# Mutating a minibinder against ribosomal protein bS6

A lone tryptophan sits on the β-sheet of the target, bS6 from Pseudomonadota, a protein of the small ribosomal subunit. Around it lie aliphatic side chains, tyrosines and charged residues, the surface offered to a 68-residue minibinder. Every structure and change in binding described here is a computational prediction, not an observation.

Target sequence: MRHYEIVLLVHPDQSEQVPAMLERYRSVIETRGGAIHRQEDWGRRQLAYPIAKVHKAHYLLLNIEANDEAMRELASAFRFSDAVLRNLVIKRDEAVTEPSAIAIARESEERRDRRPRRDERDGEAVAAEGDAEGDDAVADDTDA

Starting binder: GPFDGEVAYANAPDGDEYRFVLRRRGDEVEVTVYRADDPDRPLRSVTMPARDTAYLAYRLLELIDRLQ

Here is the predicted structure of the unmutated complex.
Amino acid sequence: MRHYEIVLLVHPDQSEQVPAMLERYRSVIETRGGAIHRQEDWGRRQLAYPIAKVHKAHYLLLNIEANDEAMRELASAFRFSDAVLRNLVIKRDEAVTEPSAIAIARESEERRDRRPRRDERDGEAVAAEGDAEGDDAVADDTDA
Amino acid sequence: GPFDGEVAYANAPDGDEYRFVLRRRGDEVEVTVYRADDPDRPLRSVTMPARDTAYLAYRLLELIDRLQ
């Protein structure tokens, strides 16, 4: 058994198929003694460039424990599915269960969009002191 | 450890497969991109912050898009 992290980009018109797709992937994994340790739904997000003439994709994140046979079946399922625009599989050394940075950022953005600017500590440690990817995330080193 | 020697593949629209070799260097990750069928010729090498894997995966998907 090895640990993997998988990012799936699903065609936005196929978002309704996501629950059935995930059930099928879970069956492939668990039938072979694996497990899903983290499952996140990042919703529809803007693409940096169009894929299959769409400008958004439904992003899914999975952290799984699976053997080589399960991974072969998953790869086949992704390839066979017209709904999966992209997949990225990364080997990990351990299970991951904590929320991703993207999930945290998405939750913070929705909270800020819903409430007026009240940066009087909403929460514990003045969470919004903007050190995360704030200032240095002004990506301007692309000329190299 | 995490992001050290890992390999990632992506399903690309042109049918090409790409392989990433990740090297952890402190708080940074050096990513070297290869074509899956030509492991002796690096296409590109970039360095990015060693954040969580979801962030890395997102950045790797963007990188693949620029190569195509």

In the starting model, the binder's first strand pairs with target V89, while its helix lies across target V7, W42 and L88. Each mutant is made from the current lead, the best design so far, and compared with it.

## V7P and R66E

Problem: V7P with R66E would impair recognition of the target. True?

Solution: True, predicted recognition is impaired, and both mutations are dropped. Binder V7, in the first strand, grazes target V89, I90 and K91, while helix residue R66 has no lasting contact. The mutant cannot be placed reliably. Proline lacks an amide hydrogen and restricts the backbone, so it may distort the pairing strand.

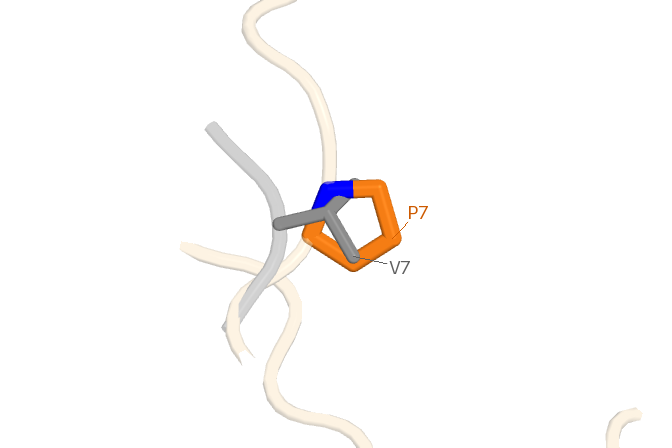
V7P, with the old side chain gray and the new one orange; target residues, otherwise blue, are too distant to appear. Here and below, any dashes link polar atoms that lie close in one sampled model; the discussion ignores those that don't recur across predictions.

## F3Y and E62D

Problem: After F3Y and E62D, does the binder bind more or less avidly?

Solution: Apparently neither; modelled binding looks unchanged, so the current lead stays. Binder loop position 3 makes no stable contact with or without the added hydroxyl. In the helix, the shorter D62 keeps its charge and only brushes target A48.

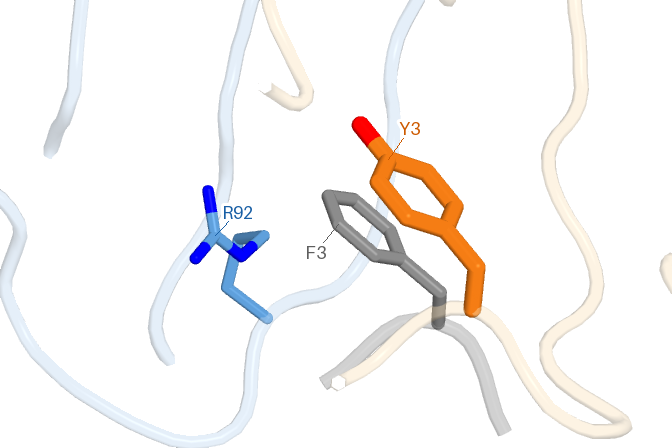
F3Y, shown with target R92.

## E6L and A8V

Problem: Does binding go down after E6L and A8V?

Solution: Yes, predicted binding goes down, and neither is kept. In the binder's first strand, E6 lies near the like-charged target D93, and A8 rests on target I90. Leucine should remove that repulsion, yet no dependable complex emerges. Valine may crowd I90, or position 6 may need a polar residue.

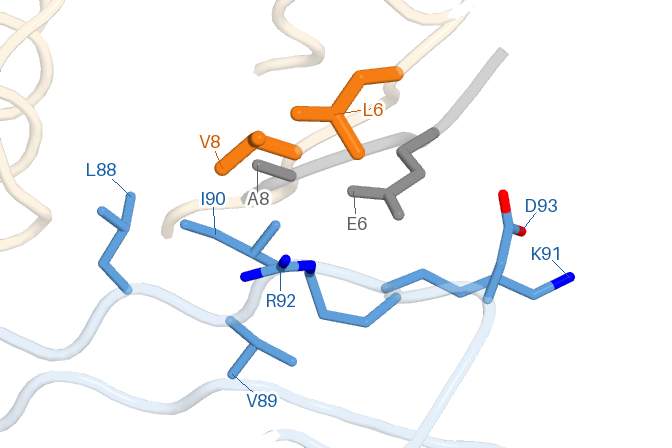
A8V and E6L beside the target stretch from L88 to D93.

## F3Y and Y58I

Problem: Do F3Y and Y58I hurt binding?

Solution: No, they help in the prediction, and this mutant becomes the current lead. Binder Y3 now leans on target I90. In the helix, I58 keeps the old tyrosine's contact with target Y59, while binder A54 takes over its contact with target I102. A smaller hydrophobic residue may let the helix settle better, though neither mutation is tested alone.

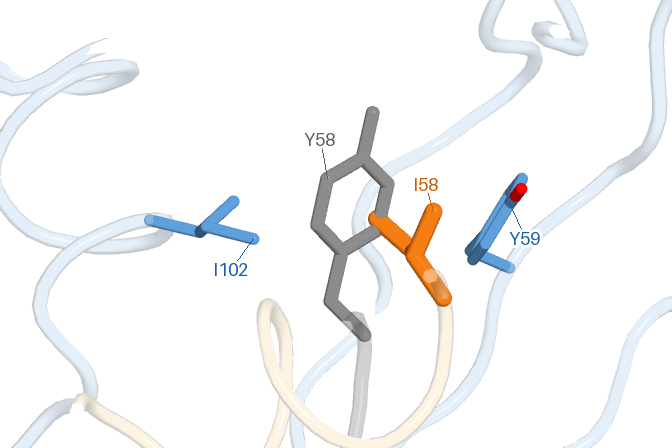
Y58I with target Y59 and I102.

## A12S, R44L, P49F and R66Q

Problem: Relative to the current lead, is the mutant with A12S, R44L, P49F and R66Q a tighter or looser binder?

Solution: Looser, as computed, so it is set aside. Binder Q66 lies against target Y49, which arginine only grazes, and S12 brushes target L85 and R86. Binder positions 44 and 49, in the fourth strand, stay off the interface. Although the helix gains some packing, binder Y3 loses target I90, which may contribute to the decline.

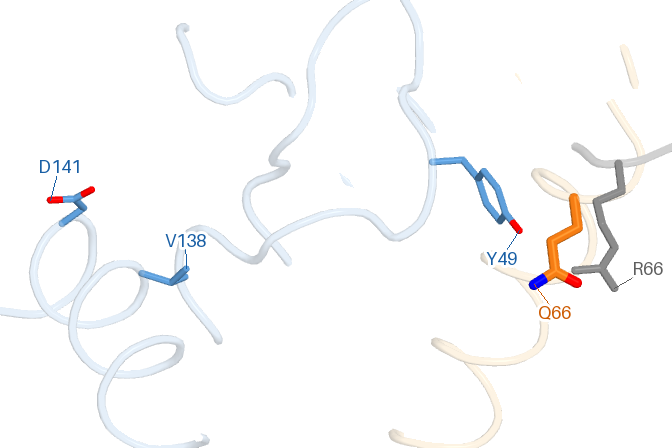
R66Q with target Y49, V138 and D141.

## Y3F, R51K, T53V and A54I

Problem: Y3F, R51K, T53V and A54I together would impair recognition. True?

Solution: True, predicted recognition is severely impaired, and all four are discarded. In the current lead, binder T53 hydrogen-bonds to target E5 and R92, and binder A54 fits against target W42 and I102. In the binder's loops, Y3 meets target I90 and R51 is free. The mutant has no trustworthy placement. Valine cannot make threonine's side-chain hydrogen bonds, and branched isoleucine may crowd the start of the helix.

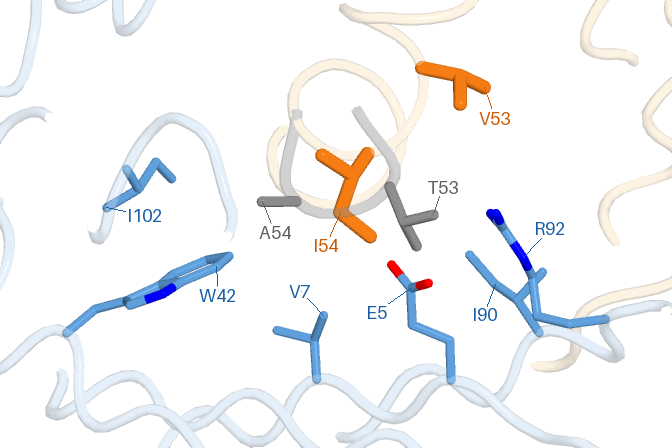
A54I and T53V with target E5, W42, R92 and I102.

## V7P and A10V

Problem: With V7P and A10V, is the target bound more or less avidly?

Solution: Less avidly, the model suggests, and the current lead stands. Before mutation, binder V7 lightly touches target V89 and I90, and binder A10 skims target N87. Afterwards the binding mode is uncertain. Proline in the first strand is again a plausible cause.

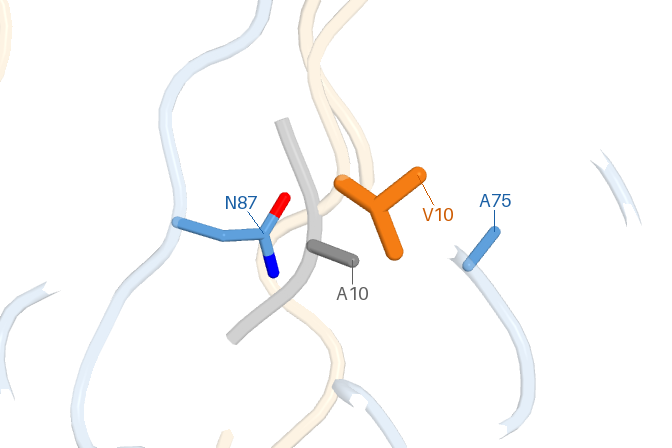
A10V with target A75 and N87.

## E6Q and A54E

Problem: Does binding fall after E6Q and A54E?

Solution: No, predicted binding stays level, and the pair is not adopted. Binder Q6 meets target I90 and hydrogen-bonds to the backbone of target K91. Binder E54 stays on target W42 and forms a salt bridge with target R38, but also approaches the like-charged target E5. The helix gains packing while binder Y3 loses target I90, so gains and costs may cancel.

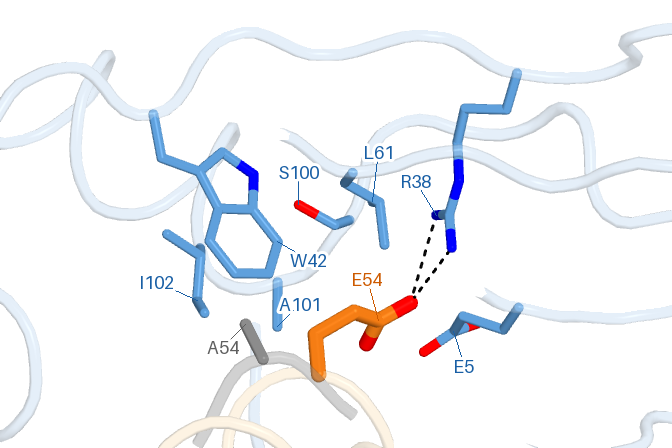
A54E among target E5, R38, W42, L61 and S100.

## P2A, Y9F, R44P and E62D

Problem: Do P2A, Y9F, R44P and E62D harm binding?

Solution: Yes, they harm modelled binding, and none is kept. Binder A2 gains packing on target R92, and F9, like the tyrosine, only skims the target strand around N87. Shortening binder E62 weakens its contact with target A48 and Y49. Binder P44 makes no contact but could disturb the fourth strand. The contacts single out no cause.

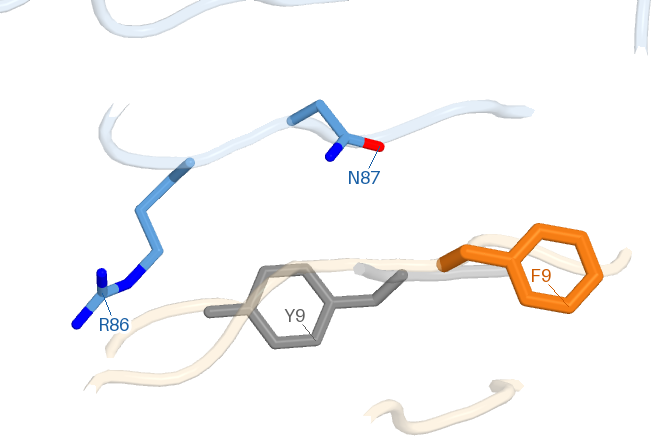
Y9F with target R86 and N87.

## Y3F and E6D

Problem: Is the mutant with Y3F and E6D tighter or looser than the current lead?

Solution: Neither; predicted affinity is about equal, and the current lead remains. Without its hydroxyl, binder residue 3 only grazes target I90. Binder D6, however, settles against I90 and forms a salt bridge with target R92, perhaps making up the difference.

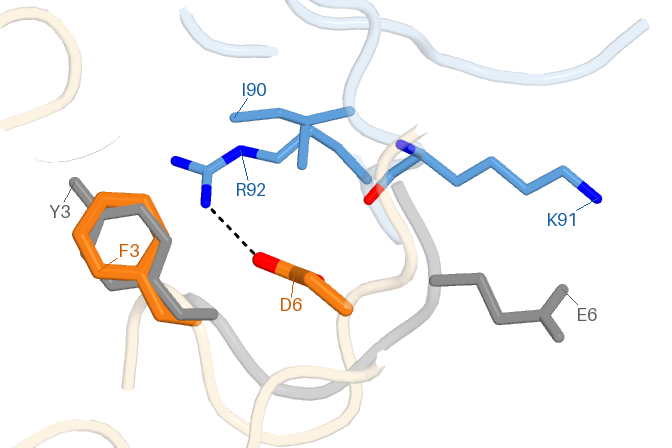
E6D and Y3F with target I90, K91 and R92, the old binder overlaid on the new pose.

## Y3F, R59Y, L60F and R66M

Problem: Y3F, R59Y, L60F and R66M would weaken recognition. True?

Solution: True, and the predicted loss is large, so the mutant is rejected. In the current lead's helix, L60 rests on target L88, R66 brushes target Y49 and R59 has no stable partner, while binder Y3 meets target I90. No reliable complex is found for the mutant. A rigid ring at binder position 60 may fit poorly against L88, but the other mutations could share the blame.

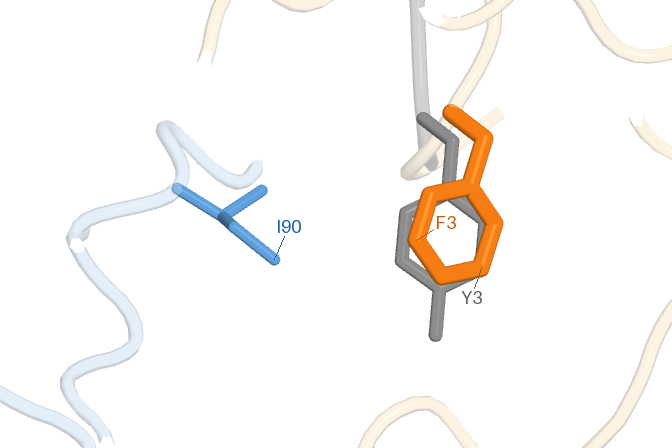
Y3F with target I90.

## A10V, A54S, E62D and R66E

Problem: After A10V, A54S, E62D and R66E, is binding more or less avid?

Solution: Far more avid, by the prediction, and all four enter the current lead. Binder V10 reaches target L88, adding hydrophobic contact where alanine only skims target N87. Binder S54 stays small enough to fit against target W42 and I102. Further along the helix, D62 keeps target A48 but gives up Y49, with which binder E66 now packs and hydrogen-bonds.

A10V, E62D and R66E each appear in earlier mutants that fare worse, there alongside a new strand proline. Those prolines may have masked useful mutations.

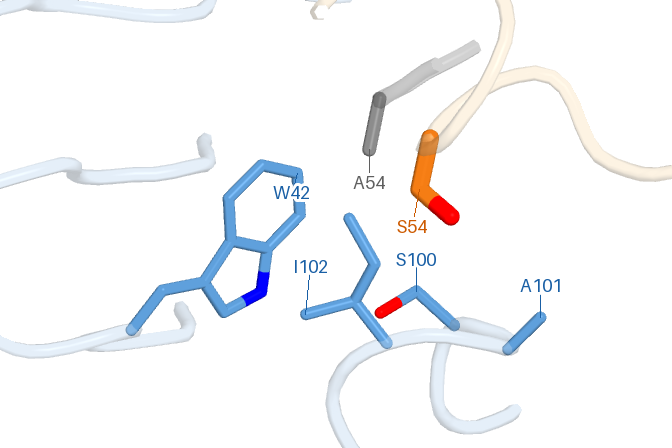
A54S with target W42, S100, A101 and I102.

## A12L and A57L

Problem: Does binding drop after A12L and A57L?

Solution: No, computed binding rises instead, and both are carried forward. Each alanine makes only glancing contact. Binder L12, in the first strand, now lies against target R86, and helix residue L57 reaches target E5, V7 and L88. The leucines probably fill space left open over the sheet, where even charged residues offer nonpolar stems for packing.

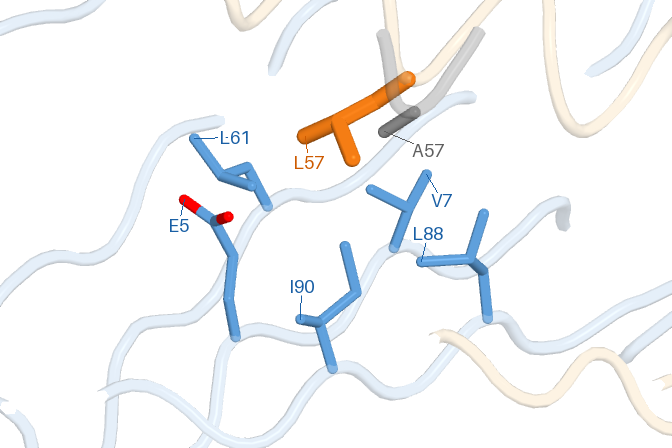
A57L with target E5, V7, L61, L88 and I90.

## D52P and Y55W

Problem: Do D52P and Y55W hurt binding?

Solution: No, predicted binding is essentially unchanged, and neither is taken up. Binder P52, in the loop before the helix, touches target A101 as aspartate does. Binder W55 keeps target I102 but loses A101. Hydrogen bonds appear elsewhere as some helix packing disappears, which suggests an even trade.

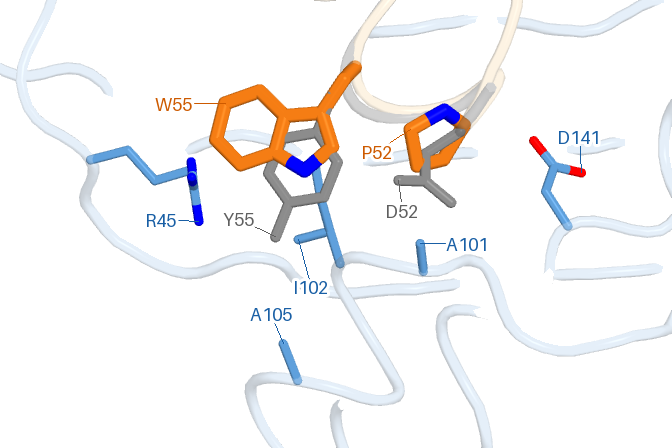
Y55W and D52P with target R45, A101, I102 and A105.

## P13S and L56F

Problem: Compared with the current lead, do P13S and L56F give a tighter or looser binder?

Solution: Tighter, in the model, and this mutant becomes the current lead. Binder P13 simply rests on target L85, whereas S13 forms a backbone hydrogen bond with it. Freeing this loop from proline may extend the strand pairing. Binder position 56 has no stable target contact before or after, though an indirect effect through the helix is possible.

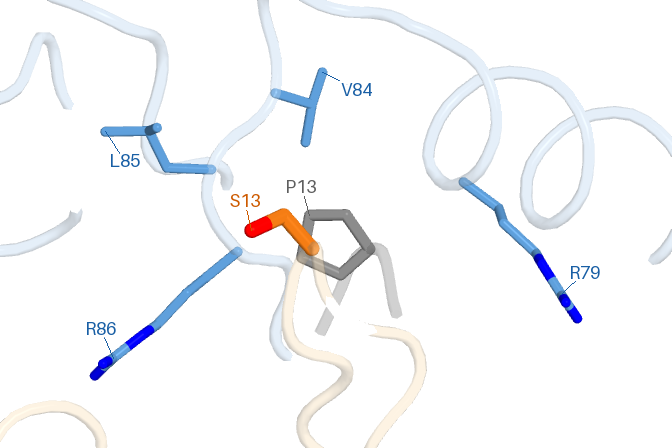
P13S with target R79, V84, L85 and R86.

## V7P and V46A

Problem: V7P with V46A would impair recognition. True?

Solution: True, predicted recognition suffers greatly, and both are dropped. Binder P7 still grazes target V89 and K91, but its neighbour E6 loses both its packing on target I90 and its salt bridge with target R92. This fits a distorted first strand. Binder position 46 stays off the interface, although shrinking it might loosen the fold.

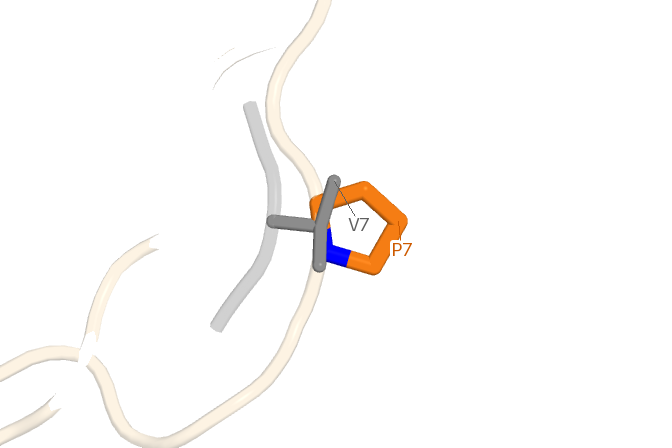
V7P, with no target residue near enough to draw.

## E6W, A8L, L57A and L60F

Problem: After E6W, A8L, L57A and L60F, does the binder hold the target more or less avidly?

Solution: Much less avidly, the model suggests, so the current lead stays. The mutant has no reliable placement, leaving only the old contacts as clues. Tryptophan cannot replace the salt bridge from binder E6 to target R92, and alanine shortens the reach of binder position 57 toward target E5 and V7. Binder L8 and F60 may also crowd target I90 and L88.

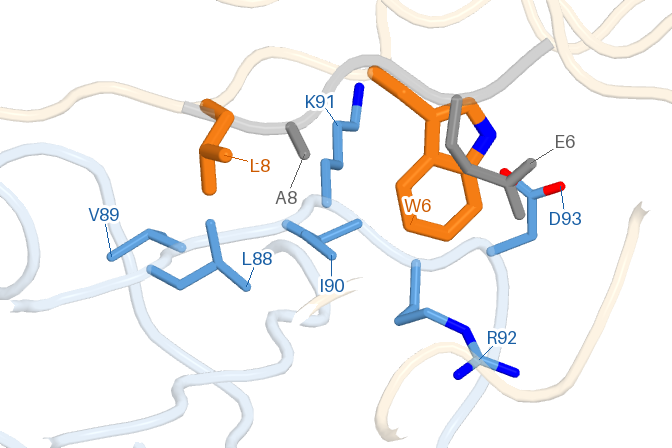
E6W and A8L beside target L88 through D93.

## The best design

The best design overall carries F3Y, A10V, A12L, P13S, A54S, L56F, A57L, Y58I, E62D and R66E. It is predicted to bind far better than the start, with a confidently modelled interface.

Final sequence: GPYDGEVAYVNLSDGDEYRFVLRRRGDEVEVTVYRADDPDRPLRSVTMPARDTSYFLIRLLDLIDELQ

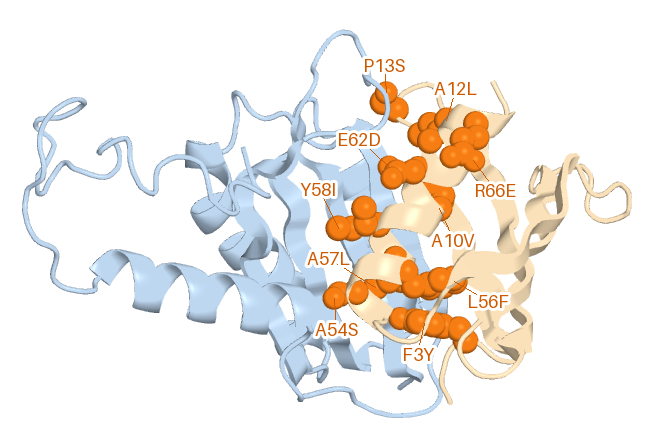
The whole final complex, with the target pale blue, the binder pale orange and side chains that differ from the start as orange spheres.

## What does bS6 want from a binder?

The predictions favor a strand paired along the target's sheet, with backbone hydrogen bonds from binder Y9, N11 and S13 to target V89, N87 and L85. Beside these, a small binder A8 fits target I90, while the larger aliphatic V10 and L12 cover target L88 and R86. Binder Y3 and a polar residue at position 6 suit the region around target I90 and R92.

In the binder's helix, they favor a small residue at 54 against target W42 and I102, and aliphatic side chains at 57, 58, 60 and 61 over target V7, W42, Y59 and L88. Acidic residues finish the interface, with binder D65 bridging to target R86 and binder E66 hydrogen-bonding to target Y49.

They disfavor mutants with proline in a binder strand, bulkier residues at 8 or 60, hydrophobic residues at 6, or branched hydrophobic replacements at 53 and 54. Because the mutations come in groups, each of these preferences remains an inference.